The target is a YbjN domain-containing protein from Myxococcota, possibly a single domain of the full protein. The binder is a helical minibinder of 74 residues.

Target sequence: MSTPVLEALRELLDEDLDGVTSTPEGLRAVADARWGEVTLGIDQDEDGPDADEIALRVSAAIAPPAGAGHELLLWALSTNTQYWAVKIGLTEDGMLLVHADLDADGPEPDGLLAADVMDRVESILQLLDEDLSEWCLVHGFGTPAQRARWESRRPERALDEDDDDDEE

Starting binder sequence: SYAGMTEAQLRRMVERNAPFLLEQNNGDAEEVAESMLGVVQLRGVEVEDYAEVLAELDPDLADELREVARRAAA

This is the structural model for those sequences.
């Protein structure tokens, strides 16, 4: 169910995210990633915060890459020790969930909260596009079509570190 | 049970996965099937057990999953 906080946040995010919509579960938006179009979720945790706090979860859900199996779980557990705010989980439906939680002073969202949400969106997309996709390519996971998509959408900025061409 | 799931749990997983993956992949059956293969492999579910449940909802997609899995095993 959309909340007054999420409705106000949607208006603050309108300039930063295209196509933000309200659903009964929360806000939804679409991001263009190396994985294709990815649906982002922004949900409010109403169960535990103090009356003057806003607790949000920013997330994306994707199917596990083909071929990885339990190696993906080992990778995810190791990767979770390396990030401050972003975590990798598994839903009951077998989807890989990449998510970030954040808290802010309430009761009303403001531009600082909207900026924090956008930082979490960027962190989630970076994990998918740079960490997971590259890990899959290195290990040969994914179908040929999945790997071709990840190769064709590789960000150029990710390739300029120490220029790997010197490895030739 | 199916890799530690009950039959009811497998059915519920398939019923939730199919519409989500169809929407995320713009209805591209091959991409949906490739995604389902990843789920099946991670959960340790037999492809045919998943496909039999899926066929009750979308038999063409179930056939696509069987084909994608067969290619991956070859």
């Amino acid at each position: 169910m959309s909340t007054p906080v999420l409705e106000a946040l949607r208006e603050l995010l309108d300039e930063d995210l295209d196509g933000v919509t309200s659903t009964p579960e929360g806000l939804r938006a679409v991001a263009d990633a190396r994985w294709g179009e990815v649906t982002l979720g922004i949900d409010q945790d109403e169960d535990g915060p103090d009356a003057d706090e806003i607790a949000l979860r920013v997330s994306a859900a994707i199917a596990p890459p083909a071929g990885a199996g339990h190696e993906l779980l080992l990778w995810a557990l190791s990767t979770n020790t390396q990030y401050w705010a972003v975590k990798i989980g598994l839903t009951e439906d077998g989807m890989l969930l990449v998510h970030a939680d954040l808290d802010a002073d309430g009761p009303e969202p403001d531009g600082l909260l909207a900026a924090d949400v956008m930082d979490r969106v960027e962190s989630i997309l970076q994990l998918l596009d740079e960490d997971l996709s590259e890990w899959c390519l290195v290990h040969g996971f994914g179908t040929p079509a999945q790997r071709a998509r990840w190769e064709s959408r590789r960000p150029e900025r990710a390739l300029d570190e120490d220029d790997d061409d010197d490895e030739e | 049970s199916y890799a530690g799931m009950t039959e009811a749990q497998l059915r519920r997983m398939v019923e939730r996965n199919a519409p989500f993956l169809l929407e995320q992949n713009n209805g591209d059956a091959e991409e949906v099937a490739e995604s389902m293969l990843g789920v099946v492999q991670l959960r340790g579910v037999e492809v045919e057990d998943y496909a039999e449940v899926l066929a009750e909802l979308d038999p063409d997609l179930a056939d696509e999953l069987r084909e994608v899995a067969r290619r991956a095993a070859a």

The target's site includes strand residues such as Glu37, Thr39, Ala61, Ala63, Leu90, Gly94 and Met95, loops at Pro64 to Gly69, Glu92 to Asp93 and Thr143, and helical residues such as Leu73, Gln146 and Arg149. All structures and outcomes here are computed, and none is confirmed by experiment. Each trial makes substitutions in the current lead, initially the starting binder, and is compared with it.

Trial 1. Binder Gln41, in helix 2, hydrogen-bonds to the backbone of target Gly67. What does Q41K do?

Prediction: It underperforms in silico. The binder cannot be placed reliably, so the new contacts are unknown. Lysine may be a poor replacement for the amide that meets this loop.

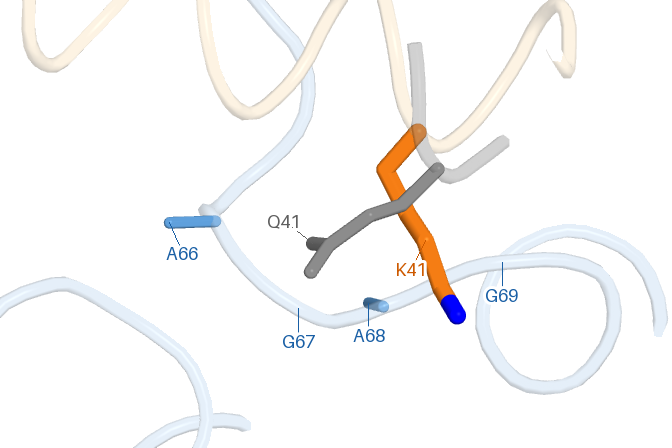
Q41K beside target Ala66 to Gly69, with the old side chain gray, the new one orange and target residues blue. Dashes in these pictures mark polar contacts in a single prediction; some don't hold up in repeat predictions, and the text doesn't count them.

Trial 2. In binder helix 1, Asn17 touches target Met95 and hydrogen-bonds to the Asp93 backbone, while Gln24 bonds to the Ala61 backbone. In helix 2, Glu31 forms a salt bridge with target Arg149. How do N17F, Q24H and E31Q fare together?

Prediction: They are predicted to be severely damaging, and no dependable arrangement of the complex emerges. Disturbed backbone hydrogen bonds could be responsible, but no substitution can be singled out.

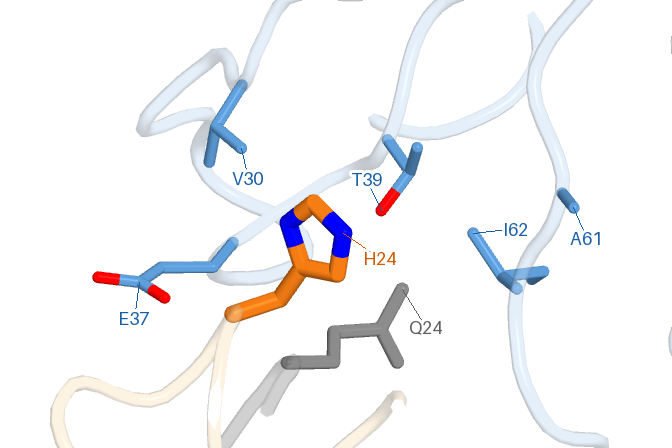
Q24H with target Val30, Glu37, Thr39, Ala61 and Ile62.

Trial 3. What happens when Q41L replaces the binder's hydrogen-bond partner for target Gly67?

Prediction: The design is inferior by the score. Leu41 rests against target Ala66, and binder Val39 gains contact with target Gly94. Leucine's side chain cannot hydrogen-bond, and the added packing apparently does not compensate.

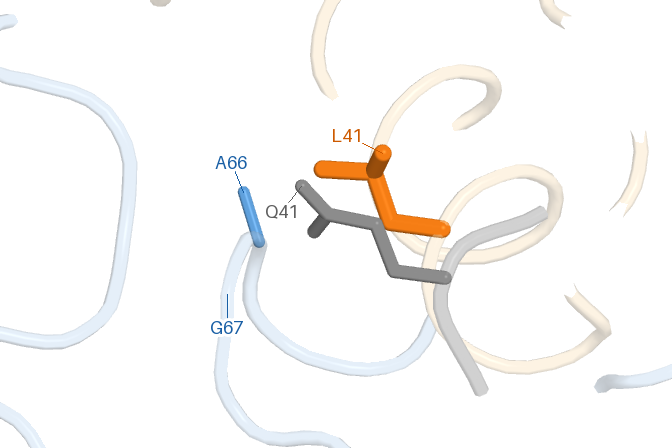
Q41L with target Ala66 and Gly67.

Trial 4. In binder helix 2, Val39 touches target Ala63 and Met95, and Leu42 lies against Pro64, Gly69, His70, Leu73 and Leu90. What follows from V39I with L42V?

Prediction: The pair outperforms in silico and is carried forward. Ile39 adds target Gly94 to its contacts. Val42 keeps most of leucine's partners and meets target His70 through a backbone hydrogen bond. Binder Phe20 trades target Ala61 for Thr39, to which binder Gln24 now hydrogen-bonds. Enlarging one side chain while shortening the other may seat the helix better on this largely nonpolar patch.

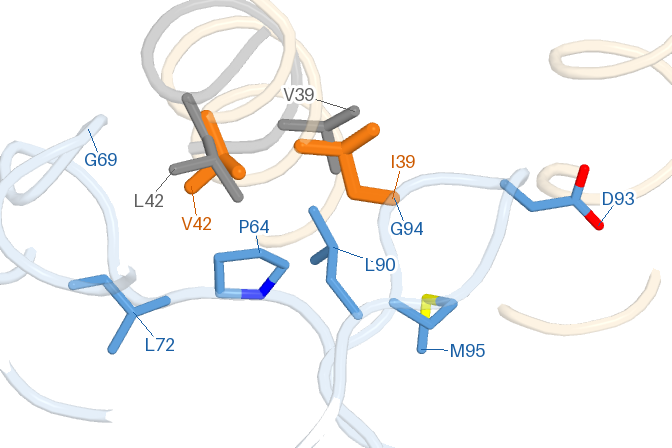
L42V and V39I with target Pro64, Gly69, Leu72, Leu90 and Asp93 to Met95.

Trial 5. Binder Glu31 pairs with target Arg149, Gly38 grazes Pro64 to Ala66, and Val42 sits against Pro64, Gly69, Leu73 and Leu90. How does the lead respond to E31D, G38S and V42I?

Prediction: These are predicted to destabilize the complex greatly. Asp31 only brushes target Ala145, Ser38 hydrogen-bonds to the Pro64 and Ala66 backbone, and Ile42 reaches Leu72 but loses the His70 bond. Binder Gln24 and Asn26 lose hydrogen bonds to target Thr39 and Glu37, respectively. Extra bulk near the loop may disturb the fit farther away.

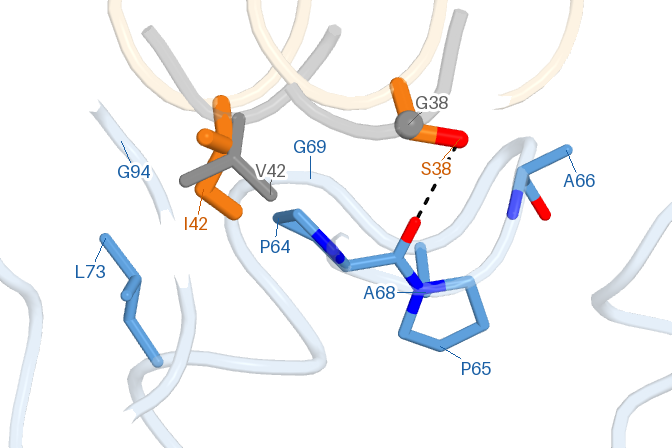
V42I and G38S with target Pro64 to Ala66, Ala68, Gly69, Leu73 and Gly94.

Trial 6. Binder Leu21 touches target Met95, Glu34 hydrogen-bonds to Thr143, and Ile39 covers Ala63, Gly94 and Met95. What is the effect of L21R, E34S and I39G?

Prediction: Binding is predicted to diminish sharply, and the binder's position becomes uncertain. Stripping nonpolar partners from target Met95 is a plausible cause, although the effects cannot be separated.

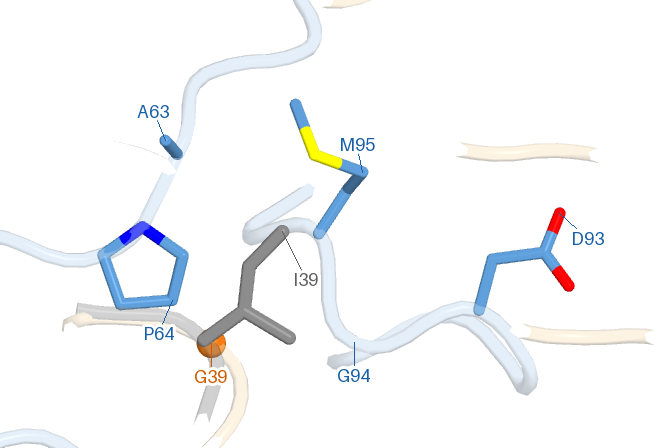
I39G with target Ala63, Pro64 and Asp93 to Met95.

Trial 7. Binder Gln41 still hydrogen-bonds to target Gly67. How does Q41T compare?

Prediction: It underperforms in silico. Thr41 touches Gly67 without bonding to it, and binder Val42 loses target His70 and Leu73. Taken with the lysine and leucine results, this suggests that the loop favors both glutamine's reach and its neutral amide.

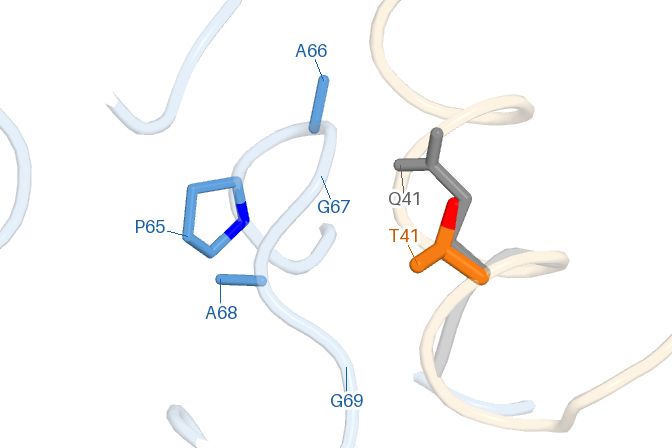
Q41T with target Pro65 to Gly69.

Trial 8. Binder Leu37 lightly contacts target Ala66, and Gly38 skims Pro64 to Ala66. What comes of L37S with G38M?

Prediction: The design is far inferior by the score, with no trustworthy placement on the target. Methionine may crowd a spot where glycine lets the helix approach the loop closely, though losing leucine could also matter.

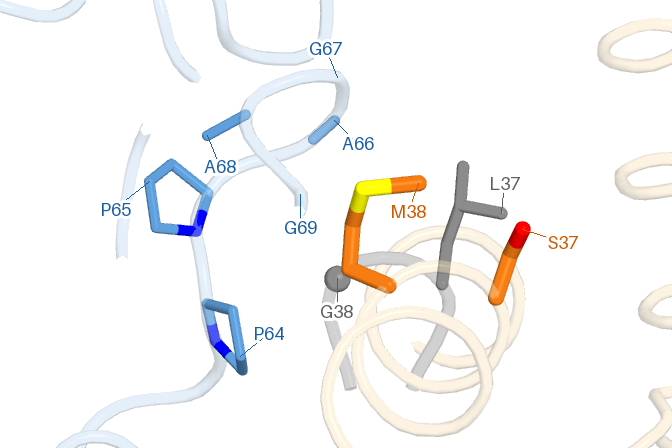
G38M and L37S with target Pro64 to Gly69.

Trial 9. Binder Glu34 touches and hydrogen-bonds to target Thr143. Pro19 in binder helix 1 and Glu52 in helix 3 have no lasting target contact. What do P19G, E34Q and E52R do?

Prediction: The set is predicted to be advantageous and joins the current lead. Gln34 keeps the Thr143 bond and also meets target Gln146, while Gly19 and Arg52 make no lasting contact. Reducing negative charge may suit this acidic target, but the gain cannot be assigned to one substitution.

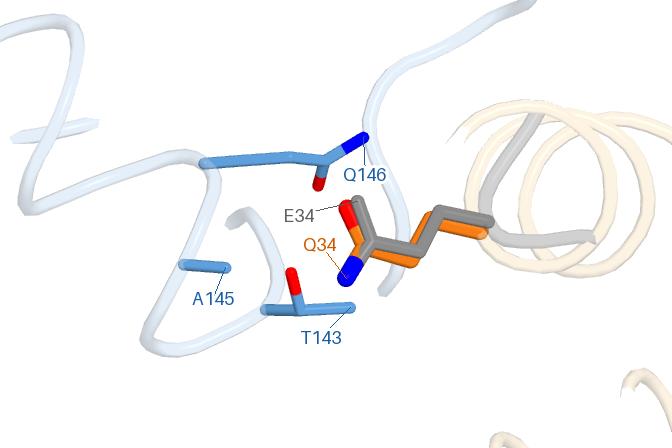
E34Q with target Thr143, Ala145 and Gln146.

Trial 10. In the current lead, Phe20 lies across target Thr39, Ala61 and Met95. What does F20Q change?

Prediction: It is predicted to diminish binding. Gln20 only grazes Ala61 and Met95, and binder Ile39 loses target Ala63. A flexible polar side chain probably covers these strands less well than a broad nonpolar ring.

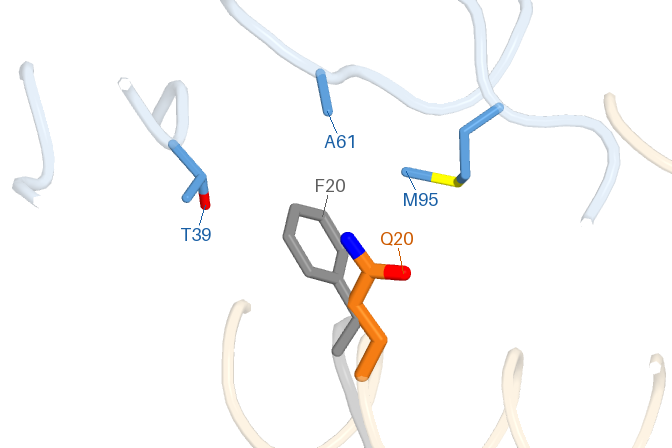
F20Q with target Thr39, Ala61 and Met95.

Trial 11. Glu46, in a binder loop, makes no persistent target contact. What is the result of E46D?

Prediction: It is predicted to be tolerated, scoring about the same, and is not adopted. Asp46 keeps the charge and likewise stays clear of the target, which probably explains the similarity.

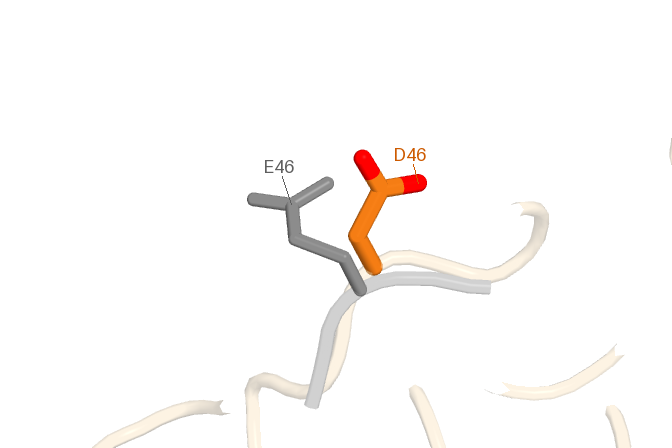
E46D, with no target residue near enough to draw.

Trial 12. Binder Glu31 pairs with target Arg149, Val42 fills the patch around Pro64 and Leu90, and Arg43 touches Gly94 and hydrogen-bonds to the Glu92 backbone. How do E31A, V42A and R43Y fare?

Prediction: They underperform badly in silico. Ala31 has no lasting partner, and Ala42 retains only target Pro64. Tyr43 leans on target Leu90, Glu92 and Gly94 without arginine's hydrogen bond. Thinner packing and the missing backbone bond may both contribute.

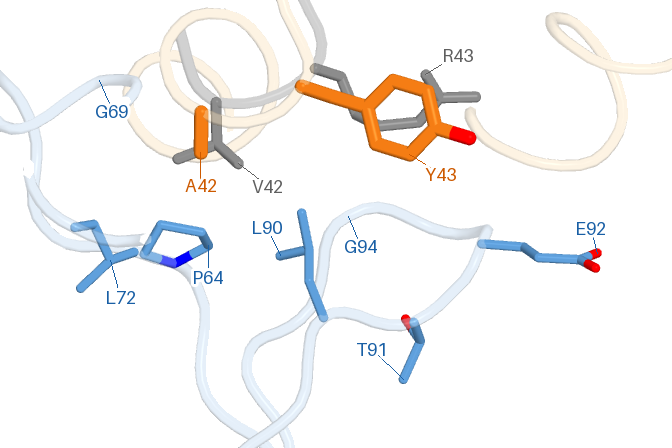
V42A and R43Y with target Pro64, Gly69, Leu72, Leu90 to Glu92 and Gly94.

Trial 13. Arg16, in binder helix 1, lies against target Asp93 and forms a salt bridge with it. What does R16M do?

Prediction: It is predicted to destabilize the complex. Met16 still touches Asp93 but has no charge to pair with it, the likely reason for the decline. Binder Gln24 also switches its backbone partner from target Ala61 to Thr39.

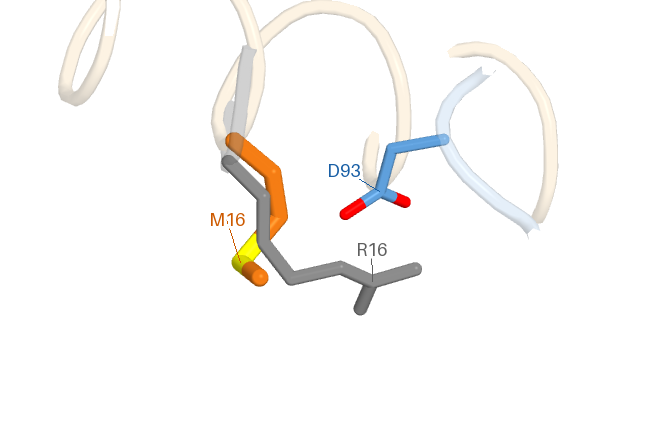
R16M with target Asp93.

Trial 14. Binder Gly38 skims target Pro64 to Ala66, and Ile39 covers Ala63, Gly94 and Met95. What happens with G38S and I39V?

Prediction: The pair is predicted to be highly damaging. The binder shifts, with Ser38 hydrogen-bonding to the target backbone at Pro65 and Gly67, and Val39 touching Pro64 and Gly94. Binder Phe20 loses target Thr39, Gln24 loses its Ala61 bond, and Glu31 loses Arg149, although binder Leu21 and Glu31 pick up target Ala63 and Thr143, respectively. Since the starting design accommodates Val39, serine is the likelier cause, but it is never tested alone.

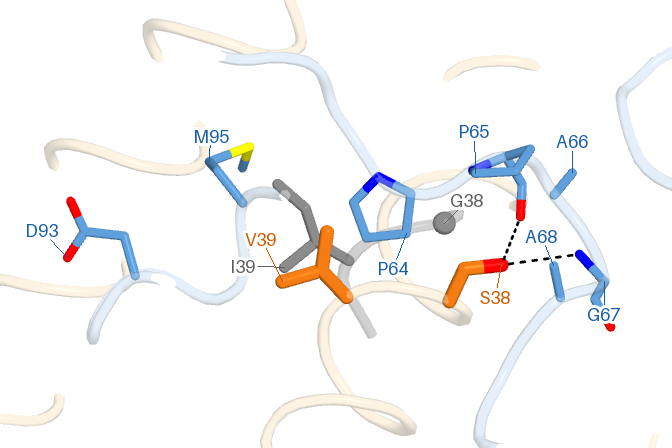
I39V and G38S with target Pro64 to Ala68, Asp93 and Met95.

Trial 15. Binder Phe20 spans target Thr39, Ala61 and Met95, Gln34 meets Thr143 and Gln146, and Val42 contacts Pro64, Gly69, Leu73 and Leu90. How do F20Y, Q34Y and V42Y compare?

Prediction: By the score, the design is markedly inferior. Tyr20 hydrogen-bonds to the target's Ala61 backbone but loses Thr39. Tyr34 touches target Thr143 without a hydrogen bond, and Tyr42 loses target Gly69. The larger side chains may fit poorly, though their shares of the loss are unknown.

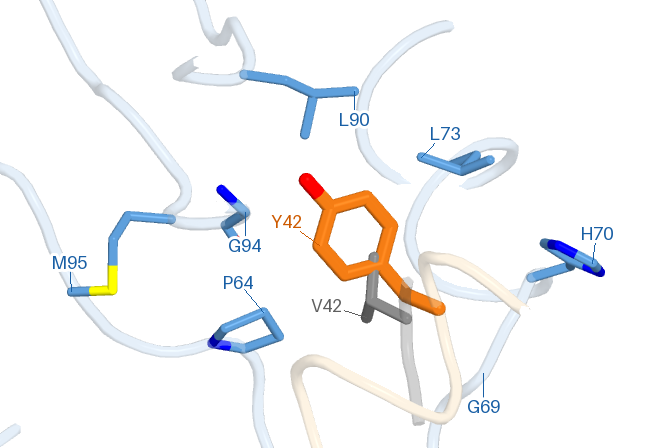
V42Y with target Pro64, Gly69, His70, Leu73, Leu90, Gly94 and Met95.

Trial 16. Binder Glu31 forms a salt bridge with target Arg149. What does E31K do?

Prediction: It is predicted to boost binding and becomes the current lead. Lys31 pairs with target Glu37, despite remaining near the positive Arg149. Binder Gln24 gains a bond to the Glu37 backbone, while binder Asn17 and Gln34 lose their hydrogen bonds to target Asp93 and Thr143. The new charge pairing apparently outweighs these costs, so losing the Arg149 bridge need not explain the earlier setbacks.

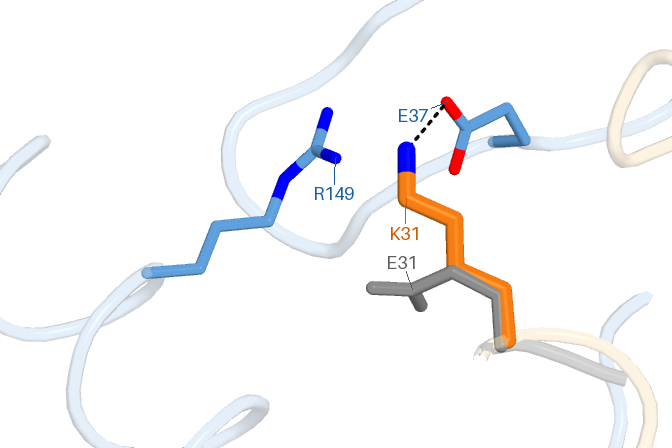
E31K with target Glu37 and Arg149.

The best design overall carries P19G, E31K, E34Q, V39I, L42V and E52R. It far outperforms the starting binder in silico, and its interface is predicted with confidence.

Final binder sequence: SYAGMTEAQLRRMVERNAGFLLEQNNGDAEKVAQSMLGIVQVRGVEVEDYARVLAELDPDLADELREVARRAAA

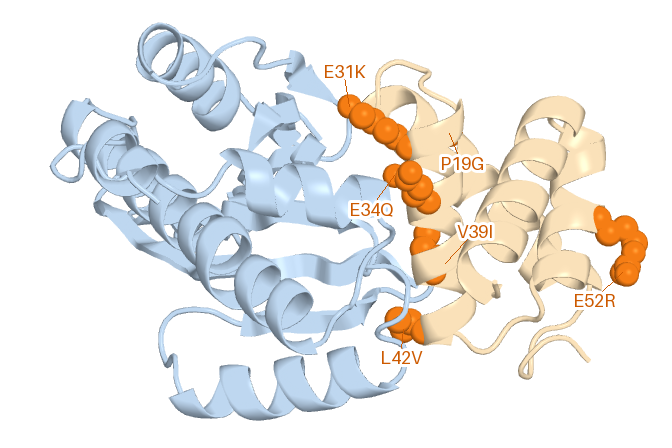
The whole final complex, with the target pale blue, the binder pale orange and side chains that differ from the start as orange spheres.

For this target, the predictions favor a nonpolar center. Binder Phe20, Leu21 and Ile39 surround target Met95, and a compact Val42 meets target Pro64, Gly69 and Leu90, with Ile39 and Val42 supported as a pair. Around that center, they favor positive side chains at binder positions 16 and 31, facing target Asp93 and Glu37, and glutamine at 41 to bond with the Gly67 backbone. Binder Gln24 and Arg43 supply further backbone hydrogen bonds, and Gln34 rests on target Thr143, though none is tested alone.

The predictions argue against replacing binder Gln41 with lysine, leucine or threonine, exchanging Phe20 for glutamine, or removing the charge at 16. Less certainly, because the evidence comes from combined substitutions, they disfavor adding a side chain at 38, removing the one at 39, and placing alanine, isoleucine or tyrosine at 42.